# Antibody Substitutions Against TIM50

The target is the FCP1 homology domain of mitochondrial import inner membrane translocase subunit TIM50 from Yarrowia lipolytica.

Target sequence: PYQRPLTLVIALDDLLVHQEWSREHGWRVAKRPGVDYFLGYLGQYYEIVLFSSQYMANCEKLIMKLDPYHAWFSHVLTREHTTYEDGKLVKDLSLMNRDMGKIIIIDPDTGCTMKQPENSIPIEPWKGTPGDKELVKLIPFLEWL

Starting antibody Fv, numbered sequentially along each chain: VH: QVQLQESGPGLVKPSETLSLTCTVSGFVNNAHLWHWVRQAPGKGLEWLGVIRRSGRTTYNTPFTSRLTISVDTSKNQFSLKLSSVTAADTAVYYCARSMRPYFAHWGQGTLVTVSS VL: EIVLTQSPDFQSVTPKEKVTITCRASQSVLENLHWYQQKPDQSPKLLIKHIDELASGIPSRFSGSGSGTDFTLTINSLEAEDAATYYCQQGFRRQLTFGQGTKLEIK

Backbone model:
């Protein structure tokens, strides 16, 4: 019998993109270096689930721009799928109907992963720095899992 | 914060099985790779293998026929069994955990001597 | 198998001098090259990760450089406490190997 692949749950903000607001320019969005390679390559090994803390209405255009052919994200979860605990939005992995031993979450906001910290991979939030290599550096580790 | 401690017999007879346990205190929720490394006296570091949270293992090629690594996640423990030992297996054995394929946290090491 | 070859095997050095240790990989490891210090009767200690990133608590006299297959650990002003054995390590593509080690002694 076939076994399900590992599930990789990833954040949108400050992991794949960085969004800034200014009075001069409104919202500006930067795409993290290496994101296309990261998603395209790891899709061979993982079921990739995007989990954003934003409402779908606020992020759907950005998600469509990031994955215009619907090729990378098997599922998209948004704030509507979070729970509220201790004043924080929490991404509760137990609600995903997956084997907990086979879920990995990458989210720079540690508050939202507090329910299952053992499933998380720590990473610093990306703030738009050009030439960032952190996604590419994660690939060898994710291949190990 | 995180501490790893190797335990097991310090003396093993040739042809028998070397058995060690690594206990991780201060449980770190995001450790995904748990390794064994050894160092023969006066020699360099030698990676033996790794176990993941899922229980899946990868062993260094020379050890694939003799090495078993297992994990009990409920006790924060993982174990090493090395069968059919010889004097060449005399070494300090380290456990190590990592969130990346490098080692920030090492146990203190335990010497295992293979001798009649 | 990716083999890491360090040079030199041994070096006797004077305090305050600059020390360079090299590590050569048999094939490219990209940025997956890390350095450790091991003092007698102690566990190894991570010095540098990903070629040039200092680990937490490591003095700035340590630095790393290189790319692909050729890598260098530098100690800019050697202190007596730096007498130790130094290892490079790679973890590319589910393969983990160490260099053979470079022992530094103080003259």
């Amino acid at each position: 019998p076939y076994q399900r692949p590992l599930t990789l749950v990833i954040a949108l903000d400050d992991l794949l993109v960085h969004q800034e607001w200014s009075r001069e320019h409104g919202w500006r969005v930067a795409k993290r270096p290496g994101v296309d390679y990261f998603l395209g390559y790891l899709g061979q090994y993982y079921e990739i689930v995007l989990f954003s803390s934003q409402y779908m209405a606020n992020c759907e255009k950005l998600i469509m721009k990031l994955d215009p052919y619907h090729a990378w994200f098997s599922h998209v979860l948004t704030r509507e799928h979070t729970t509220y605990e201790d004043g924080k939005l929490v991404k509760d992995l137990s609600l995903m109907n997956r084997d907990m031993g086979k879920i990995i979450i990458i989210d720079p906001d540690t508050g939202c992963t507090m329910k299952q910290p053992e499933n998380s991979i720590p990473i610093e939030p990306w703030k738009g720095t050009p030439g960032d290599k952190e996604l590419v550096k994660l690939i060898p580790f994710l291949e190990w899992l | 914060q995180v501490q790893l401690q190797e335990s097991g017999p310090g003396l093993v007879k040739p042809s028998e099985t070397l058995s060690l346990t690594c206990t991780v205190s201060g449980f770190v929720n995001n450790a995904h790779l748990w390794h064994w490394v050894r160092q023969a006296p006066g020699k360099g570091l030698e990676w033996l293998g790794v176990i993941r949270r899922s229980g899946r293992t990868t062993y260094n090629t020379p050890f694939t026929s003799r090495l078993t690594i297992s994990v009990d996640t409920s006790k924060n423990q993982f174990s090493l069994k090395l069968s059919s030992v010889t004097a060449a297996d005399t070494a300090v054995y380290y456990c190590a955990r990592s969130m990346r394929p490098y080692f920030a946290h090492w146990g203190q090491g335990t010497l295992v001597t293979v001798s009649s | 198998e990716i083999v890491l070859t360090q040079s030199p095997d041994f070096q006797s050095v004077t305090p305050k001098e600059k020390v360079t240790i090299t590590c050569r990989a048999s094939q490219s490891v990209l940025e997956n090259l890390h350095w450790y210090q091991q003092k007698p009767d102690q566990s190894p200690k991570l010095l540098i990760k990903h070629i040039d990133e200092l680990a937490s608590g490591i003095p700035s006299r340590f630095s790393g450089s290189g790319s692909g297959t050729d890598f260098t650990l530098t100690i800019n002003s050697l202190e007596a406490e730096d007498a130790a054995t130094y290892y490079c390590q790679q973890g590319f593509r589910r393969q983990l190997t160490f260099g053979q080690g470079t022992k530094l002694e103080i003259k």

All structures and effects described here come from computation, not from experiment.

## Mutant 1

Q: In VH, what is the effect of N to L at position 29, L to Y at position 33 and M to W at position 99?

A: Predicted affinity is essentially unchanged, so the starting design stays. VH L29 gives up the packing against target E118, while VH Y33 keeps its hydrophobic neighbours and adds a hydrogen bond to the backbone of target F141. VH position 99 trades target P122 for F141, and the binder shifts. Gains and losses may cancel.

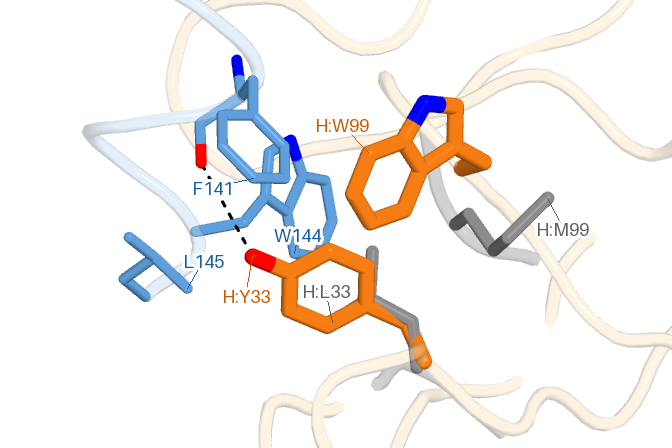
VH L to Y at position 33 and M to W at position 99 near target F141 and W144, overlaid on the new pose, with old side chains gray, new ones orange and target residues blue. In every panel, a dashed line is a polar contact in that particular model; some don't hold up in repeat predictions, and the text doesn't count them.

## Mutant 2

Q: What follows from VH N to F at position 30, VH R to L at position 56 and VL F to W at position 92?

A: The set is predicted to be harmless but no help, and is not kept. VH F30 reaches target G101 and I104, and VL W92 rests on target I139 and P140, where the old residues made little contact. However, VH L56 cannot make arginine's hydrogen bonds to the backbone of target W144 and L145, which may offset the added packing.

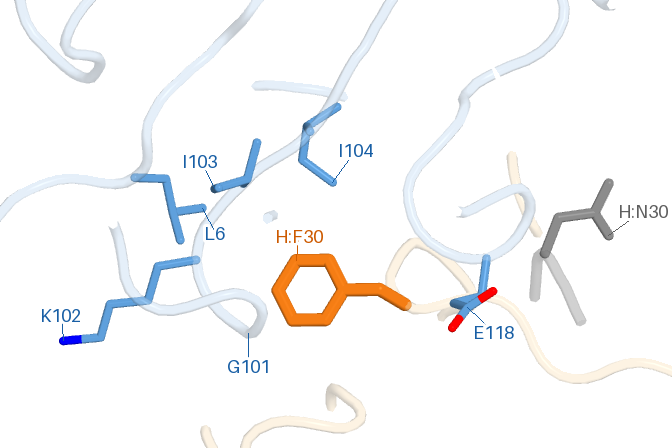
VH N to F at position 30, overlaid on the new pose, with target G101, I104 and E118.

## Mutant 3

Q: How does the design fare with VH H to N at position 32 and VH P to K at position 101?

A: It is expected to be a much weaker binder and is dropped. VH H32 had bonded to the backbone of target S120, and both original residues lay against target F141. The mutant cannot be placed reliably. A charged lysine may suit this hydrophobic spot poorly, but either substitution could be responsible.

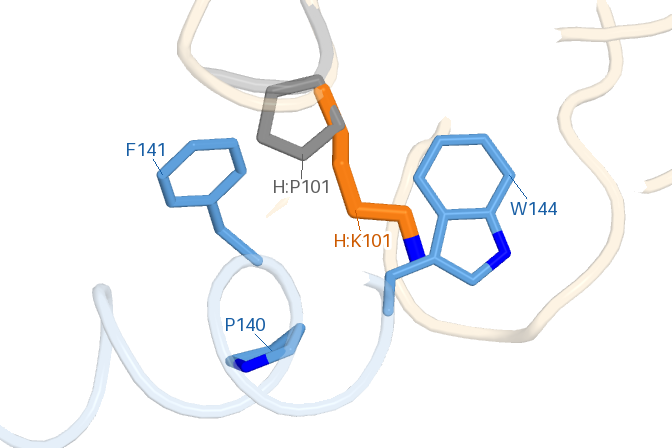
VH P to K at position 101, with target P140, F141 and W144.

## Mutant 4

Q: What happens with VH L to I at position 33, VH R to Y at position 56 and VL E to D at position 31?

A: Predicted affinity decreases sharply, and the starting design remains. Originally, VH L33 touches target F141, W144 and L145, VH R56 bonds to the target backbone, and VL E31 pairs with target K133. Isoleucine branches nearer the backbone and aspartate shortens the acid's reach, but without a dependable model of the complex the cause stays open.

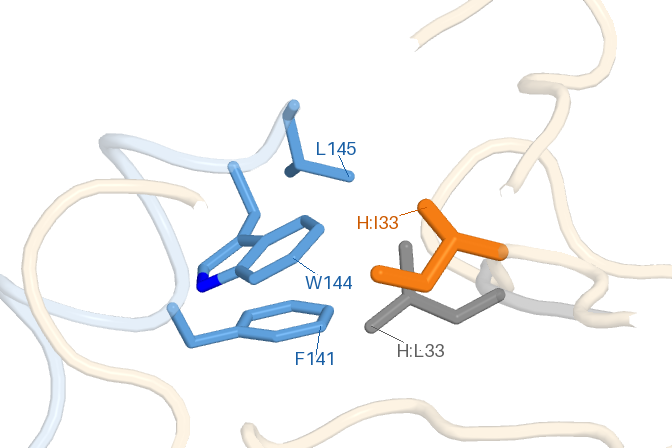
VH L to I at position 33, with target F141, W144 and L145.

## Mutant 5

Q: What do VH N to H at position 29 and VH R to L at position 100 do together?

A: The predicted effect is neutral, and neither is retained. VH H29 keeps the contact with target E118 and adds hydrogen bonds to the backbone of target P117, E118 and S120. VH L100 loses arginine's bond to the backbone of target P122 and only grazes target L138 and F141, so the changes plausibly balance.

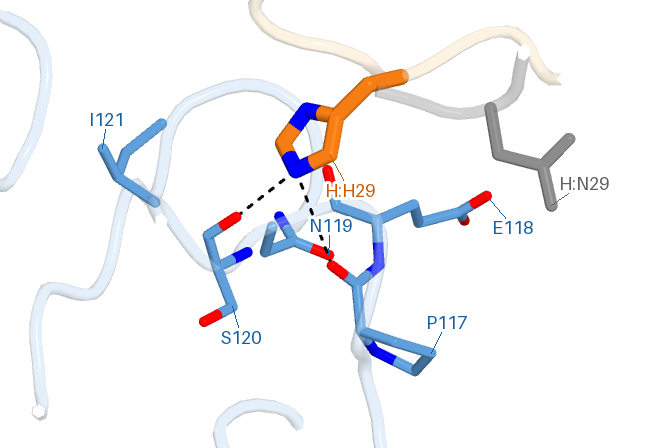
VH N to H at position 29, overlaid on the new pose, with target P117 through I121.

## Mutant 6

Q: What is the result of VH V to T at position 28, VH M to L at position 99 and VL L to M at position 96?

A: This mutant scores slightly above the start and becomes the best design so far. VH L99 keeps target P122 and also reaches F141, VL M96 stays against target W144, and VH T28 now brushes target E118. Broader hydrophobic packing may explain the small gain, though no substitution is tested alone.

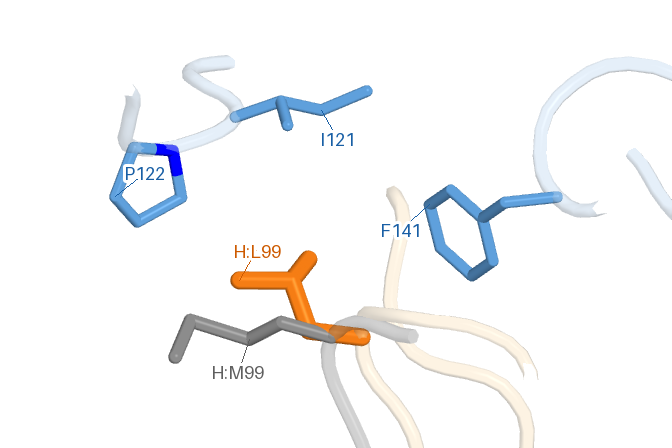
VH M to L at position 99, with target I121, P122 and F141.

## Mutant 7

Q: How does the design respond to VH P to W at position 101 and VL G to Y at position 91?

A: The pair is predicted to be very harmful and is discarded. VH P101 had rested on target F141, and the backbone of VL G91 had bonded to target W144. No trustworthy arrangement emerges for the mutant. Large rings replacing compact residues may crowd this part of the interface.

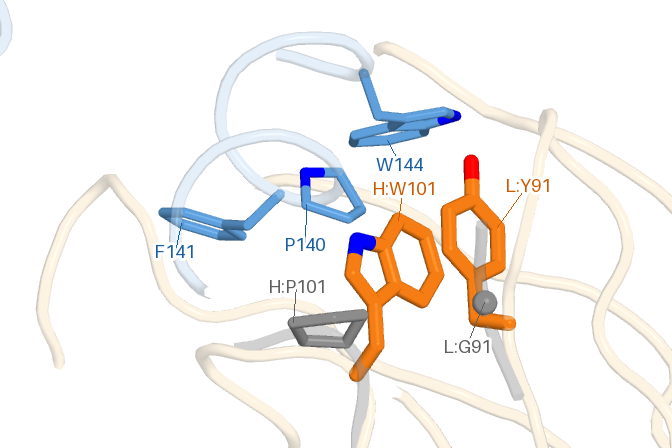
VH P to W at position 101 and VL G to Y at position 91, with target P140, F141 and W144.

## Mutant 8

Q: What comes of VH P to V at position 101 and VL Q to P at position 95?

A: Predicted affinity increases greatly, and both substitutions carry forward. VH V101 covers target P140 as well as the F141 that proline touched, suggesting that a small branched side chain fits this nonpolar surface. VL P95 loses a faint contact with target W144 but may reshape its loop, where VL R93 gains a salt bridge to target E143. The credit cannot be divided.

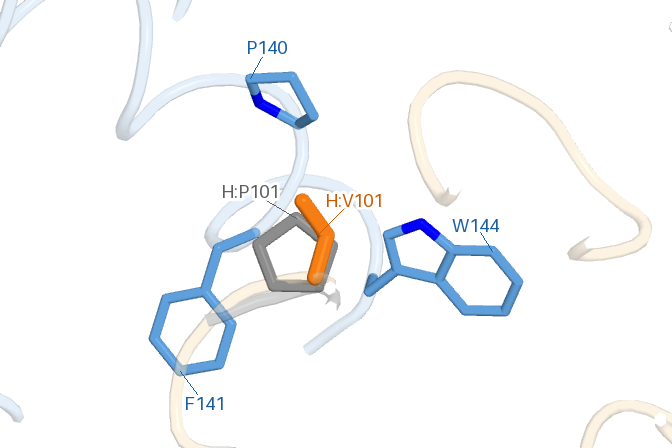
VH P to V at position 101, with target P140, F141 and W144.

## Mutant 9

Q: What is the effect of VH N to H at position 29 and VL R to L at position 94?

A: The mutant scores about level with the best design so far and is not adopted. VH H29 adds contacts around target E118 and N119, but asparagine already bonds to the backbone of target S120 here. VL L94 still touches target W144 while losing the bond to the backbone of target E143. The exchange appears even.

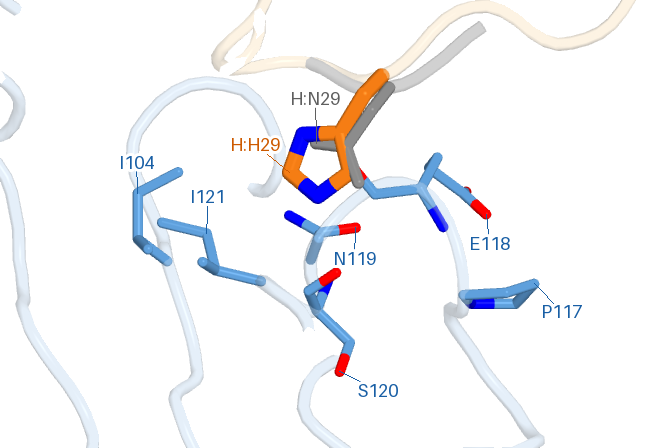
VH N to H at position 29, with target E118, N119 and S120.

## Mutant 10

Q: What follows from VH R to E at position 52, VH R to L at position 100 and VL N to F at position 32?

A: The predicted effect is strongly negative, so all are rejected. The VH arginines had bonded to the backbone of target W144 and P122, while VL N32 only skimmed target K137 and P140. The mutant's placement is uncertain. Since VH L100 is tolerated in mutant 5, suspicion falls on the charge reversal, which removes a hydrogen bond donor, or on the bulky phenylalanine.

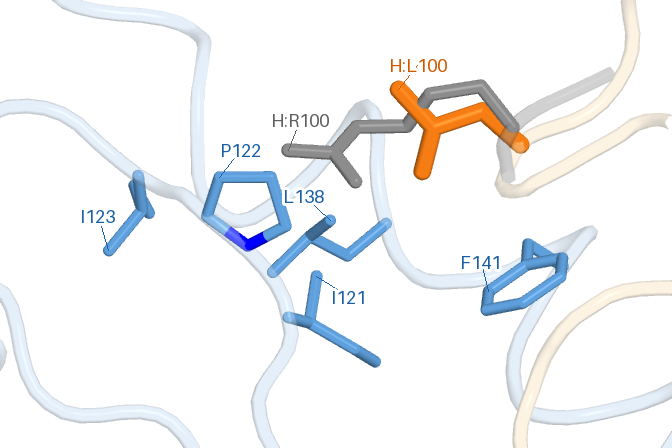
VH R to L at position 100, with target P122, L138 and F141.

## Mutant 11

Q: How does the design fare with VH R to G at position 100 and VL F to L at position 92?

A: It is expected to be a slightly stronger binder and becomes the best design so far. VH G100 gives up the bond to the backbone of target P122, while VL L92 preserves packing against target P140. VL R93 and R94 lose their polar links to target E143, but VH V101 now reaches target W144. Glycine may let the loop settle against the hydrophobic surface, although its effect is not isolated.

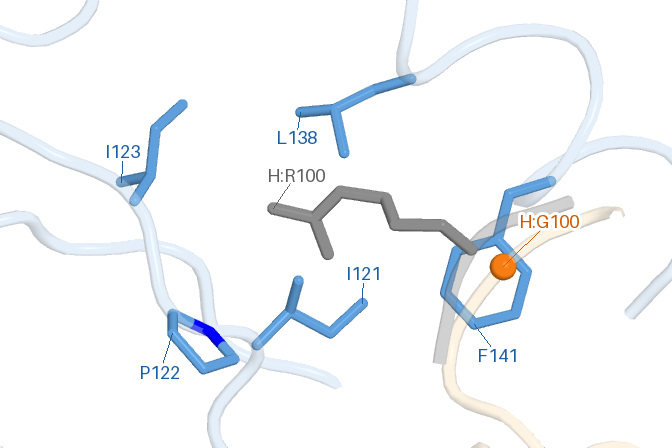
VH R to G at position 100, with target P122, L138 and F141.

## Mutant 12

Q: What happens with VH N to H at position 29 and VL M to V at position 96?

A: Predicted affinity decreases steeply, and neither is kept. VH H29 again adds bonds to the target backbone. VL V96 still touches target W144, but that tryptophan loses its hydrogen bond with VL G91 and its contact with VH T58. Because VH H29 is tolerated in mutants 5 and 9, valine is the likelier cause, perhaps being too short to replace methionine or leucine.

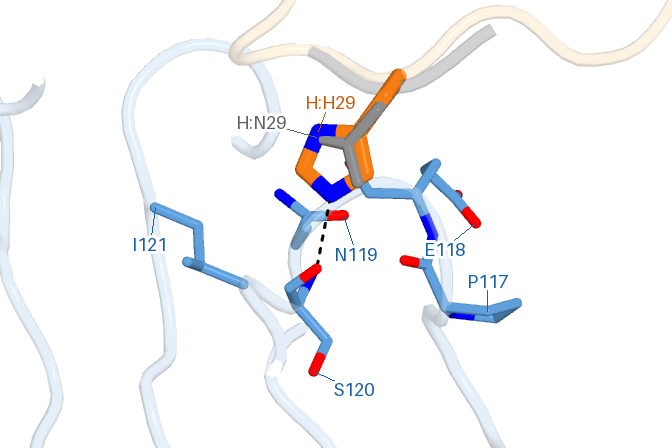
VH N to H at position 29, with target P117 through I121.

## Mutant 13

Q: What do VH A to L at position 31 and VL R to L at position 94 do together?

A: They are predicted to be harmful and are left out. VH L31 keeps target I121 but exchanges target L145 for I104 and N119. VL L94 stays on target W144, which loses contact with VH W47, V50 and T58. As VL L94 is tolerated in mutant 9, the larger residue at VH position 31 may be displacing the binder.

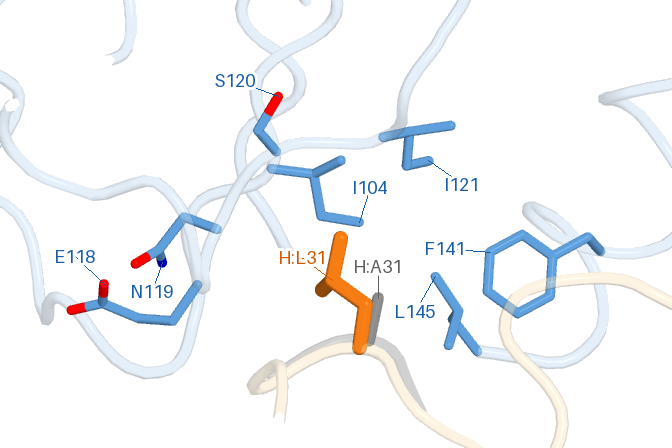
VH A to L at position 31, with target I104, N119, I121 and L145.

## Mutant 14

Q: What is the result of VH A to L at position 31 and VH G to S at position 100?

A: This mutant scores far below the best design so far and is set aside. VH L31 again trades target L145 for I104, and VH N29 loses its bond to the backbone of target S120. VH S100, like glycine, makes only glancing contact. The repeat casts doubt on VH L31, but the contacts do not explain why this drop is larger.

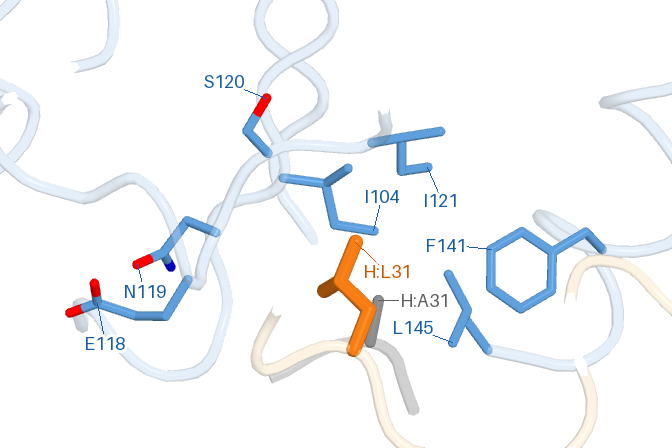
VH A to L at position 31, with target I104, S120, I121 and L145.

## The resulting design

Mutant 11 is the best overall and is expected to be a much stronger binder than the start. It carries VH T28, L99, G100 and V101, with VL L92, P95 and M96.

Final sequences: VH: QVQLQESGPGLVKPSETLSLTCTVSGFTNNAHLWHWVRQAPGKGLEWLGVIRRSGRTTYNTPFTSRLTISVDTSKNQFSLKLSSVTAADTAVYYCARSLGVYFAHWGQGTLVTVSS VL: EIVLTQSPDFQSVTPKEKVTITCRASQSVLENLHWYQQKPDQSPKLLIKHIDELASGIPSRFSGSGSGTDFTLTINSLEAEDAATYYCQQGLRRPMTFGQGTKLEIK

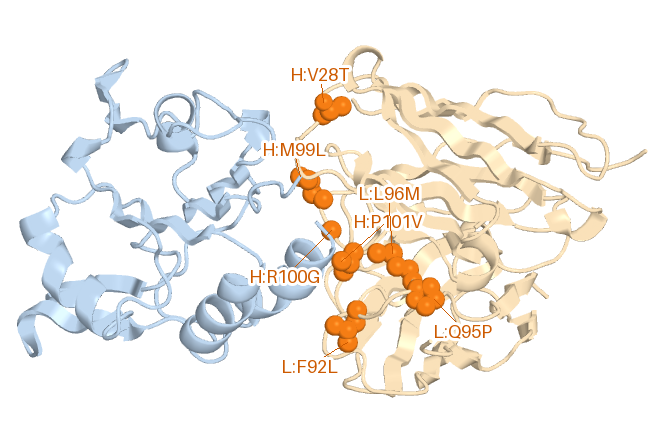
The whole final complex, with the target pale blue, the binder pale orange and side chains that differ from the start as orange spheres.

## What this target wants

The predictions favor modestly sized hydrophobic side chains against target P140, F141, W144 and L145, supplied by VH L33, L99 and V101 and VL L92 and M96. Target W144 is central, with VH W47, V50 and T58 also around it and a hydrogen bond from the backbone of VL G91.

Around this core, they favor donors for the target backbone, at VH N29, R52 and R56, and acids facing target K133 and K137, at VL E31 and E53. Small residues serve well at VH positions 31 and 100.

Judging from combined substitutions, the choices to avoid are lysine or tryptophan at VH 101, leucine at VH 31, an acid at VH 52, aromatic rings at VL 32 or 91, and valine at VL 96. Extra contacts near target E118 bring no clear predicted gain, so preserving the packing around target W144 appears to matter more.